# Fitting a minibinder to the charged face of a GIY-YIG nuclease

Charged and polar side chains are comfortable in water, so a binder that covers them has to replace the interactions they lose. That was the problem at this site on a GIY-YIG nuclease family protein from an unclassified Curtobacterium, where arginines and lysines lay among acids, loop backbone and a few hydrophobic groups.

Target sequence: MPLSSDERKTYRVYALVDPTNGVPYYVGQTANTLANRRQDHVRKSGNTRKGTWVRGLLSNHLEPQIVLLEELTGHRRDAYEREAYWIRKLRDEGQPLLN

Starting minibinder, 94 residues: MIEILEPSKLKINNGGIDIEVEINGEKKEKEVYFYTSEEVFEELKKKLGSEEEVYKAFFKIFKEGILEPLSINPYSDPEFDVNPKEFKEFLKKQ

Modelled complex:
């Protein structure tokens, strides 16, 4: 894959949470800072279920908060595997993830 | 089974594209993000004529690359770092 990197990087698996009660609605991973990634969600969300949720918050003068779930150093594949783990775990706990 | 559906029109969001995929018979929309420097993005925009054409080129190159992330985590929204050197070489072949 011409766009994949084999270099080890620090990845952050995170949740976007409702700012009023802390309930997680989305899990993602990023090599960026959490602050930058939250801003991406606020400014750049598409027409997915998560994007609709974010725009709903914005229309009520709220923004999603971002919470670190796990930080790891590894390859991007490792980050996707940990992202999958957290999605499964939070869903099994009854959280209303939009993923 | 994961299949990327060929859209009649790509939906541009504010930093990527929305695509439709079929995962185990179920259609889902995904947000695919492409990260590059602002300098590279503006160069590509001038060369290709519009922001929309830049994202079409990104999607054309990356669509097979989307399958691996989704095979690991079908609930992920994939993201890619655009390698400027490889992208410029791709554009020379166009």
């Amino acid at each position: 894959m011409p766009l994949s990197s084999d270099e080890r990087k620090t990845y952050r698996v995170y949740a976007l949470v409702d700012p009023t009660n802390g309930v997680p609605y989305y899990v993602g991973q990023t090599a960026n800072t959490l602050a930058n990634r939250r801003q991406d969600h606020v400014r750049k969300s598409g027409n997915t279920r998560k994007g609709t949720w974010v725009r709903g918050l914005l229309s009520n003068h709220l923004e999603p908060q971002i919470v670190l779930l796990e930080e790891l150093t590894g390859h991007r594949r490792d980050a996707y595997e940990r992202e999958a783990y957290w999605i499964r775990k939070l869903r099994d706990e009854g959280q209303p993830l939009l993923n | 089974m994961i299949e990327i559906l060929e859209p009649s029109k790509l939906k541009i969001n504010n930093g990527g594209i929305d695509i439709e995929v079929e995962i185990n018979g179920e259609k889902k929309e995904k947000e695919v993000y492409f990260y590059t420097s602002e300098e590279v993005f503006e160069e590509l925009k001038k060369k290709l004529g519009s922001e929309e054409e830049v994202y079409k080129a990104f999607f054309k190159i990356f669509k097979e690359g989307i399958l691996e992330p989704l095979s690991i985590n079908p609930y992920s929204d994939p993201e890619f770092d655009v390698n400027p050197k490889e992208f410029k070489e791709f554009l020379k072949k166009q």

Every structure and effect on binding here is a computational prediction, plausible perhaps, but never measured.

## The loop facing target Lys44

The starting sequence was the first working design, and it received p.Asn14Ser + p.Glu68Asp. Binder Asn14 had hydrogen-bonded to the backbone of target Arg43 and rested against target Lys44, while binder Glu68 grazed target Arg77. The pair came out far behind in the prediction. No reliable complex emerged. Serine may have been too short to replace the asparagine, but the edits could not be separated.

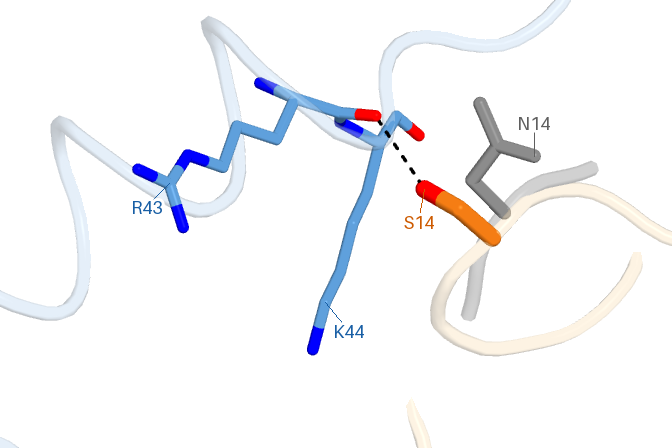
Binder edit p.Asn14Ser is shown with the old side chain in gray, the new one in orange, and target Arg43 and Lys44 in blue. Dashes in these pictures mark polar contacts in a single prediction; the description keeps to bonds found in a majority of the models.

Next, p.Lys11Asp + p.Gly15Asn changed the same binder loop, where Lys11 had no steady partner and Gly15 only brushed target Lys44. This was predicted to boost binding, and both edits entered the working design. Binder Asp11 lightly met target Asn47, and binder Asn15 hydrogen-bonded to target Asp40. Binder Asn14 also bonded to that aspartate, giving up the backbone of target Arg43. Neighboring amides donating to a carboxylate offered a plausible explanation, though neither edit was tried alone.

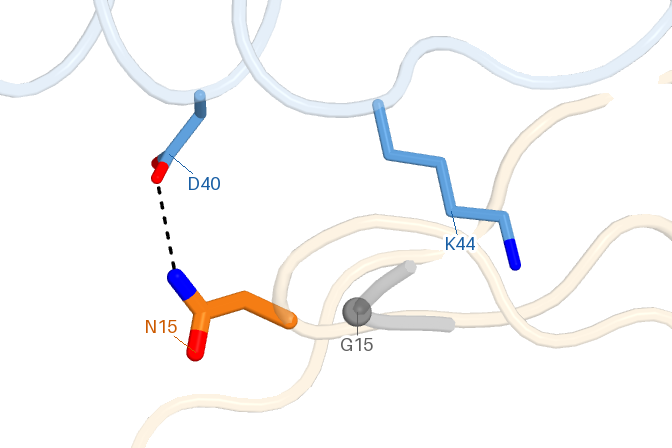
Binder edit p.Gly15Asn is shown beside target Asp40 and Lys44.

## Around target Tyr80 and along the binder's strands

The design p.Pro69Met + p.Ser76Lys altered the binder's second helix and the following loop. Both old residues had leaned on target Tyr80, and the serine also hydrogen-bonded to target Glu83. The edits were predicted to diminish binding sharply. The binder found no convincing placement, perhaps because longer side chains crowded the tyrosine.

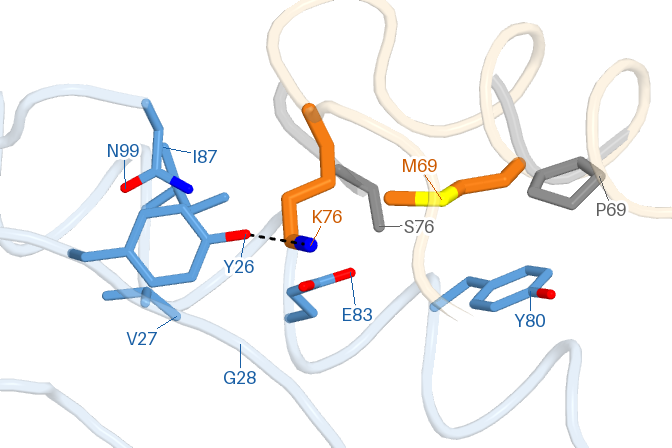
Binder edits p.Pro69Met + p.Ser76Lys are shown near target Tyr26, Tyr80 and Glu83.

On the third strand, p.Lys30Phe + p.Tyr33Phe replaced a lysine that skimmed target Thr48 and a tyrosine lying against target Arg37. The prediction put this design far behind. Its docking was too uncertain to show whether the missing hydroxyl or the added ring mattered.

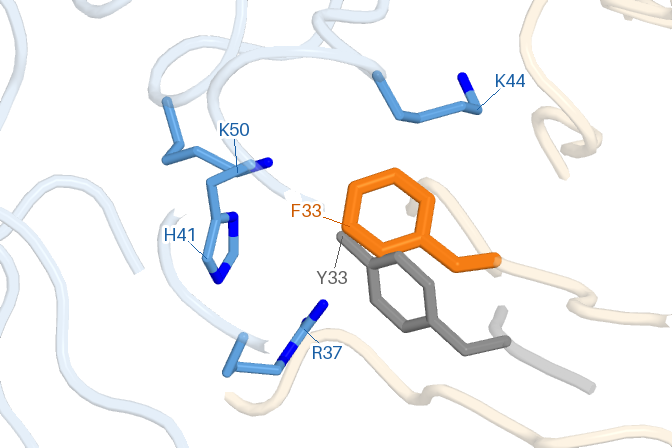
Binder edit p.Tyr33Phe is shown among target Arg37, His41, Lys44 and Lys50.

Two acids were removed by p.Glu29Ala + p.Glu79Lys. Binder Glu29 had only grazed target Asn47 and Thr48. Binder Glu79, on the fourth strand, had salt-bridged target Arg37 and Arg76 and hydrogen-bonded to target Thr30 and, through its own backbone, target Tyr80. A large loss of binding was predicted, with no dependable pose. Putting a positive charge between two arginines was the likelier cause.

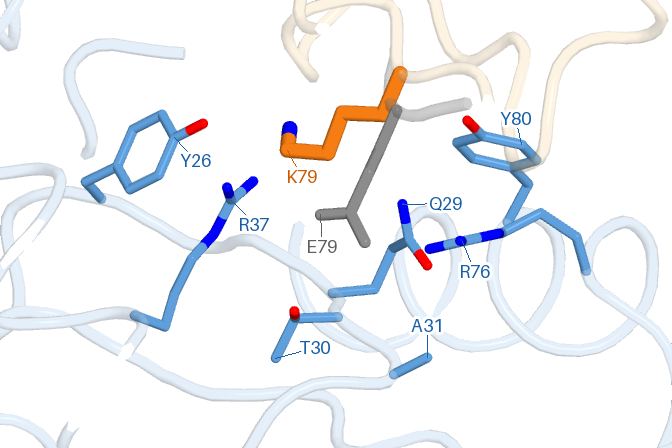
Binder edit p.Glu79Lys is overlaid on the earlier pose, with target Thr30, Arg37 and Arg76.

Then came p.Glu31Gln + p.Ser76Gly. Binder Glu31, on the third strand, had salt-bridged target Lys50 and hydrogen-bonded to target Thr48 and the backbone of target Gly46; the serine had met target Tyr80 and Glu83. This design fell far behind in the prediction and lacked a credible placement. Losing either the charge or the hydroxyl could have been responsible.

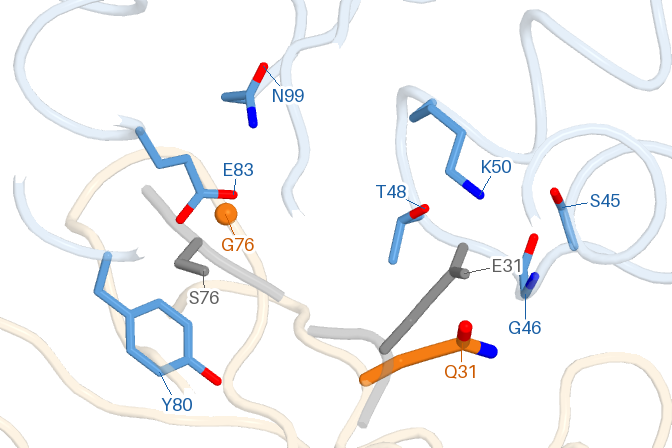
Binder edits p.Glu31Gln + p.Ser76Gly are overlaid on the earlier pose, with target Gly46, Lys50, Tyr80 and Glu83.

The same glutamate changed in p.Ile12Pro + p.Glu31Ser, along with a loop isoleucine whose backbone had bonded to target Lys44. Predicted binding was greatly diminished. The proline made no steady contact, the serine just reached target Lys44 and Thr48, and binder Asn15 let go of target Asp40. A new salt bridge from binder Glu68 to target Arg77 apparently could not compensate.

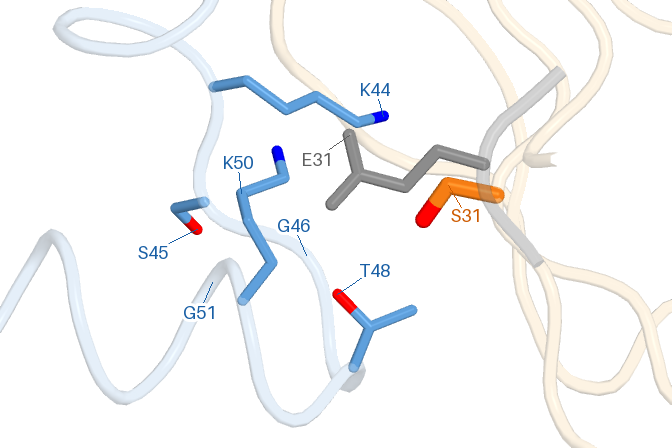
Binder edit p.Glu31Ser is shown with target Lys44, Gly46, Thr48 and Lys50.

In p.Glu31Ala + p.Asn73Phe, the glutamate went together with a loop asparagine that had bonded to target Glu83 and touched target Ala84. The design came out behind in the prediction. The alanine merely brushed target Thr48. The phenylalanine covered target Arg77, Tyr80, Glu81 and Ala84, but binder Ile72 lost the first three of these, so the ring seemed mostly to take over existing contacts.

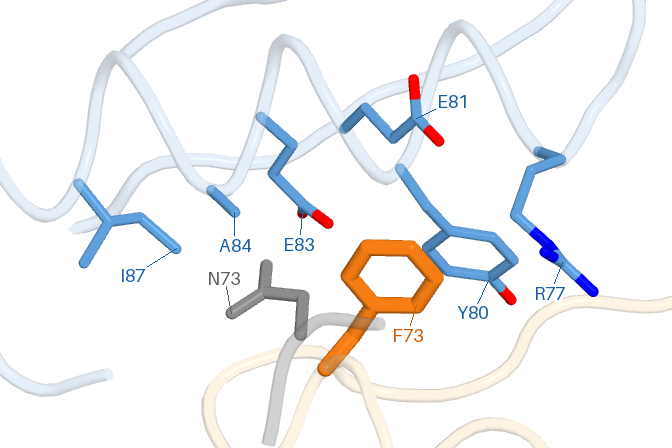
Binder edit p.Asn73Phe is shown against target Arg77, Tyr80, Glu81, Glu83 and Ala84.

## The target's N-terminus and the stretch from Asp40 to Thr48

The loop edits p.Pro78Asn + p.Asn83Val replaced a proline grazing target Tyr80 and an asparagine paired backbone to backbone with target Leu3. They were predicted to diminish binding severely, and no trustworthy complex formed. The old contacts explained little, although altered backbone preferences may have contributed.

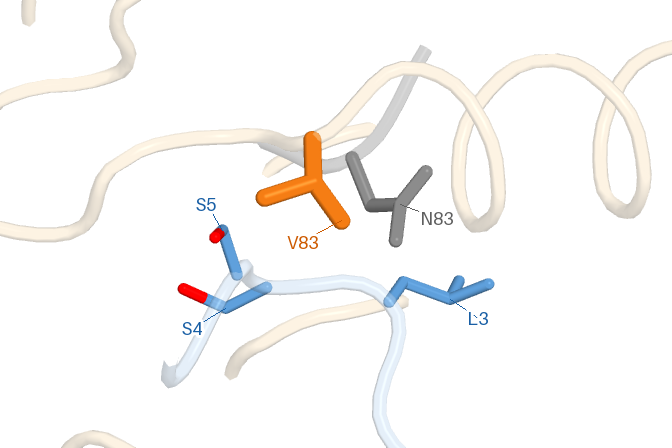
Binder edit p.Asn83Val is overlaid on the earlier pose, beside target Leu3, Ser4 and Ser5.

Two strand residues grew in p.Asp18Glu + p.Tyr35Trp. The aspartate had touched target Gly46 and bonded to the backbone of target Asn47; the tyrosine had hydrogen-bonded to target Arg37 and Asp40. This design landed far behind in the prediction. The glutamate kept the aspartate's contacts, but the tryptophan only rested on target Asp40, the binder shifted, and its Asn14 and Asn15 lost that acid. A bulkier ring without a hydroxyl probably disrupted the polar network.

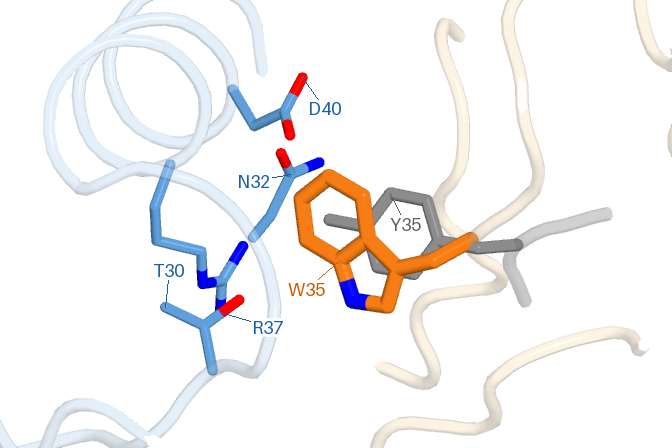
Binder edit p.Tyr35Trp is shown with target Thr30, Asn32, Arg37 and Asp40.

With p.Ser8Lys + p.Glu29Lys, lysines replaced a loop serine lacking steady target contact and the glutamate skirting target Asn47 and Thr48. The pair came out ahead in the prediction and joined the working design. Neither lysine gained a partner, and binder Asp81 lost a backbone hydrogen bond to target Ser4, so the contacts did not explain the gain.

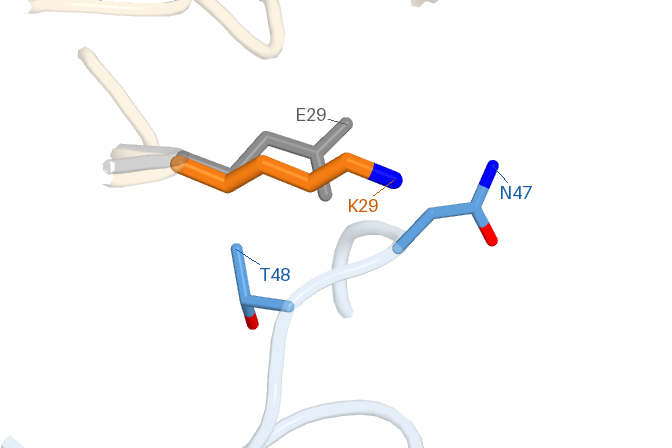
Binder edit p.Glu29Lys is shown near target Asn47 and Thr48.

The edits p.Pro78Leu + p.Phe90Met exchanged the proline beside target Tyr80 and a third-helix phenylalanine resting on target Leu3. Predicted binding was essentially unchanged, and the working design was retained. Both replacements kept the old contacts, suggesting that other nonpolar side chains could serve there.

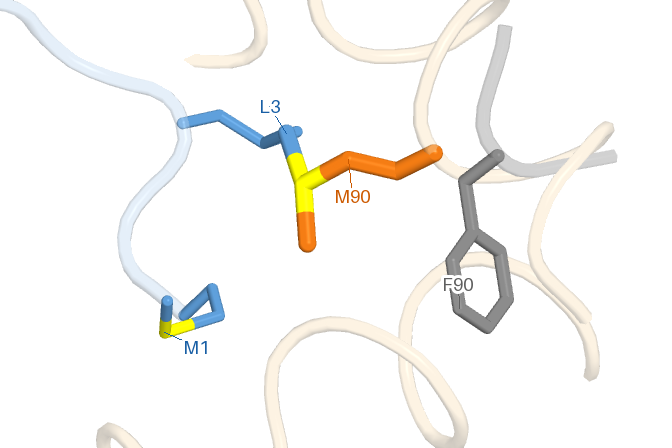
Binder edit p.Phe90Met is shown with target Met1 and Leu3.

In p.Lys30Gly + p.Phe87Asn, the old residues had made only glancing contact, with target Thr48 and Leu3 respectively. The prediction left this design far behind, without a settled pose. Glycine in a strand, or asparagine replacing a helical hydrophobe, might have weakened the binder's own fold.

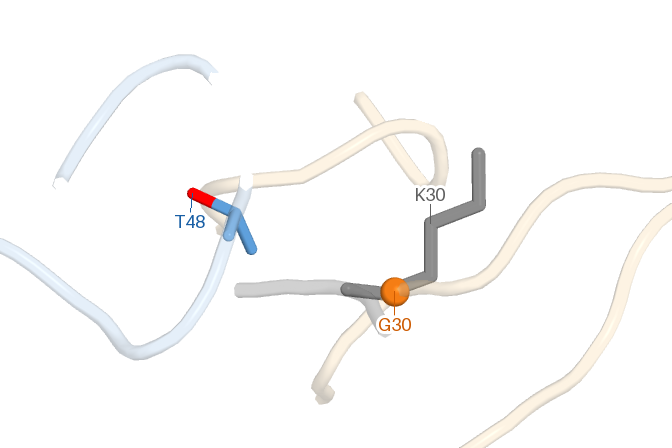
Binder edit p.Lys30Gly is shown beside target Thr48.

Aliphatic side chains replaced rings in p.Phe62Ile + p.Phe87Leu. Binder Phe62, in the second helix, had lain against target Leu3 and Ser4, and binder Phe87 had brushed that leucine. The pair was predicted to diminish binding. Neither new residue held a steady contact, perhaps for lack of reach, and binder Ile12 and Asn14 lost their bonds to target Lys44 and Asp40.

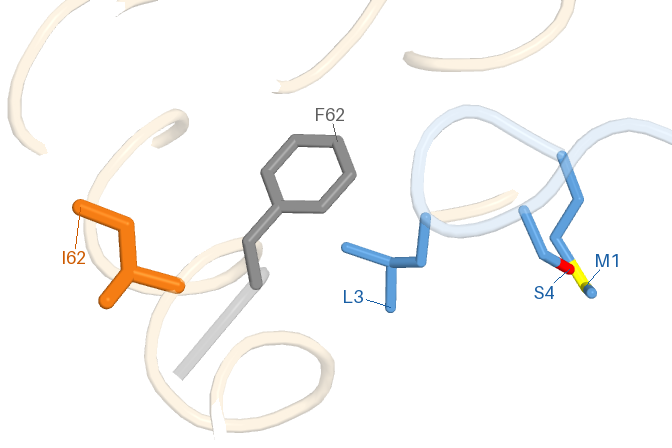
Binder edit p.Phe62Ile is shown near target Met1, Leu3 and Ser4.

## Target Tyr80 and the loop around target Gly46

The design p.Gly16Ser + p.Pro69Ala changed a second-strand glycine with no steady target contact and the helical proline against target Tyr80. It was predicted to boost binding and became the working design. The alanine still met the tyrosine, the serine found no partner, and binder Asn13 settled against target Lys44, Ser45 and Gly46. Serine generally suits strands better than glycine, and alanine suits helices better than proline, so either might have steadied the backbone.

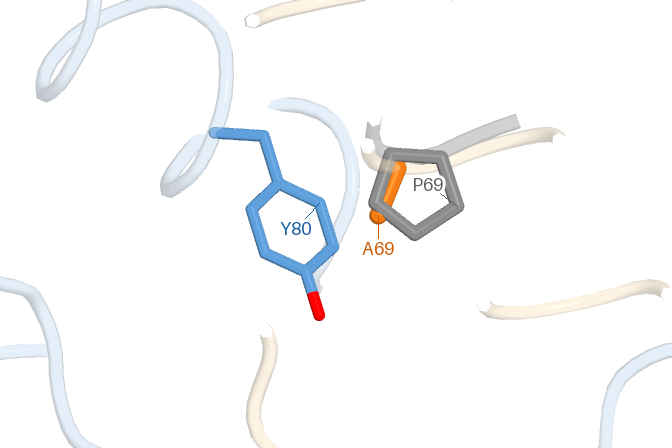
Binder edit p.Pro69Ala is shown against target Tyr80.

Both acids replaced in p.Asp18His + p.Glu31Thr had touched target Gly46 and bonded to that loop's backbone, with the glutamate also bridging to target Lys50. The design came out far behind in the prediction. The histidine had no steady partner, the threonine lay against target Thr48, and the binder moved, rearranging its loop contacts. The carboxylates had plausibly kept the partners aligned.

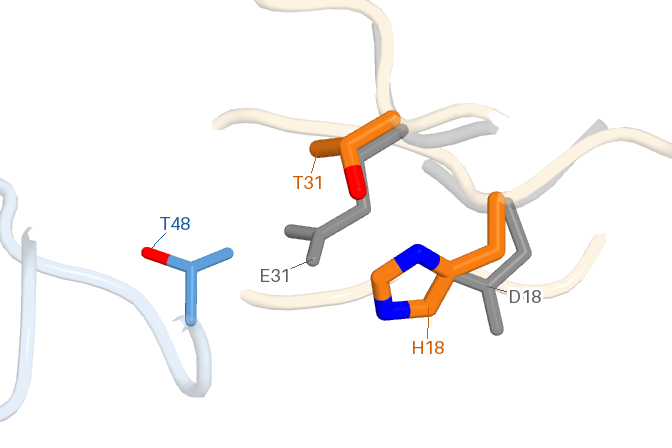
Binder edits p.Asp18His + p.Glu31Thr are shown near target Thr48, with the old binder overlaid on the new pose.

In p.Asn13Gln + p.Glu31Phe, that glutamate was replaced alongside the asparagine lying on target Lys44, Ser45 and Gly46. Binding was predicted to diminish steeply. The phenylalanine now covered those residues, the glutamine only skimmed target Gly46 and Asn47, and binder Ile12 and Asn14 lost their bonds to target Lys44 and Asp40. Nonpolar contact seemed a poor substitute for the polar links.

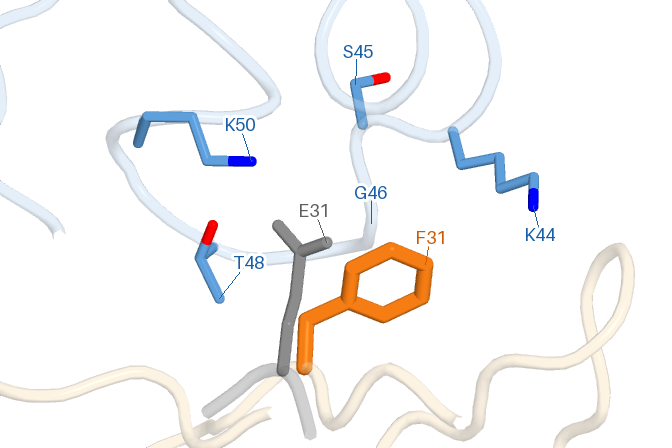
Binder edit p.Glu31Phe is shown with target Lys44, Ser45, Gly46 and Lys50.

## The whole interface

The best design carried p.Ser8Lys + p.Lys11Asp + p.Gly15Asn + p.Gly16Ser + p.Glu29Lys + p.Pro69Ala. It came out far ahead of the start in the prediction, with a confidently modelled interface.

Final sequence: MIEILEPKKLDINNNSIDIEVEINGEKKKKEVYFYTSEEVFEELKKKLGSEEEVYKAFFKIFKEGILEALSINPYSDPEFDVNPKEFKEFLKKQ

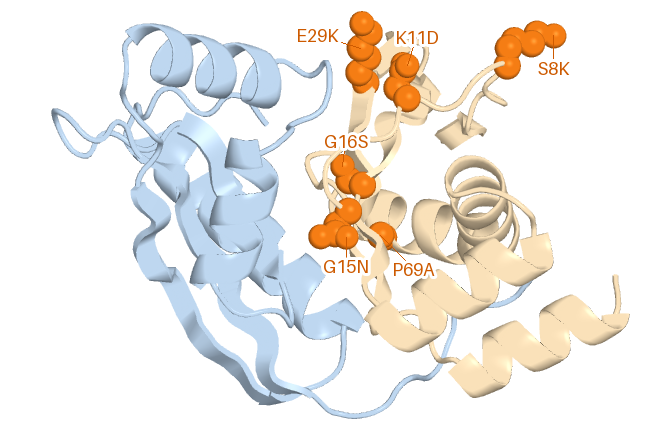
The final complex is shown with the target in pale blue, the binder in pale orange, and side chains differing from the start as orange spheres.

The predictions favored binder acids facing the target's basic groups: Glu31 at target Lys50, and Glu79 between target Arg37 and Arg76. Binder Asp81, never edited, likewise bridged target Lys9 and Arg76. Every design lacking binder Glu31 fell behind, although each carried a second edit. Around target Asp40, the preference was for hydrogen-bond donors, supplied by binder Asn14, Asn15 and Tyr35.

Beside target Tyr80, the favored binder had small residues, Ala69 and Ser76, with Ile72 adding nonpolar contact. Near the target's N-terminus, it kept its own Phe62 and Phe87, while methionine was tolerated at binder position 90. Within the limits of paired edits, the predictions argued against removing or reversing the salt-bridging acids, adding bulk at binder positions 35, 69 and 76, and trading polar links for larger rings.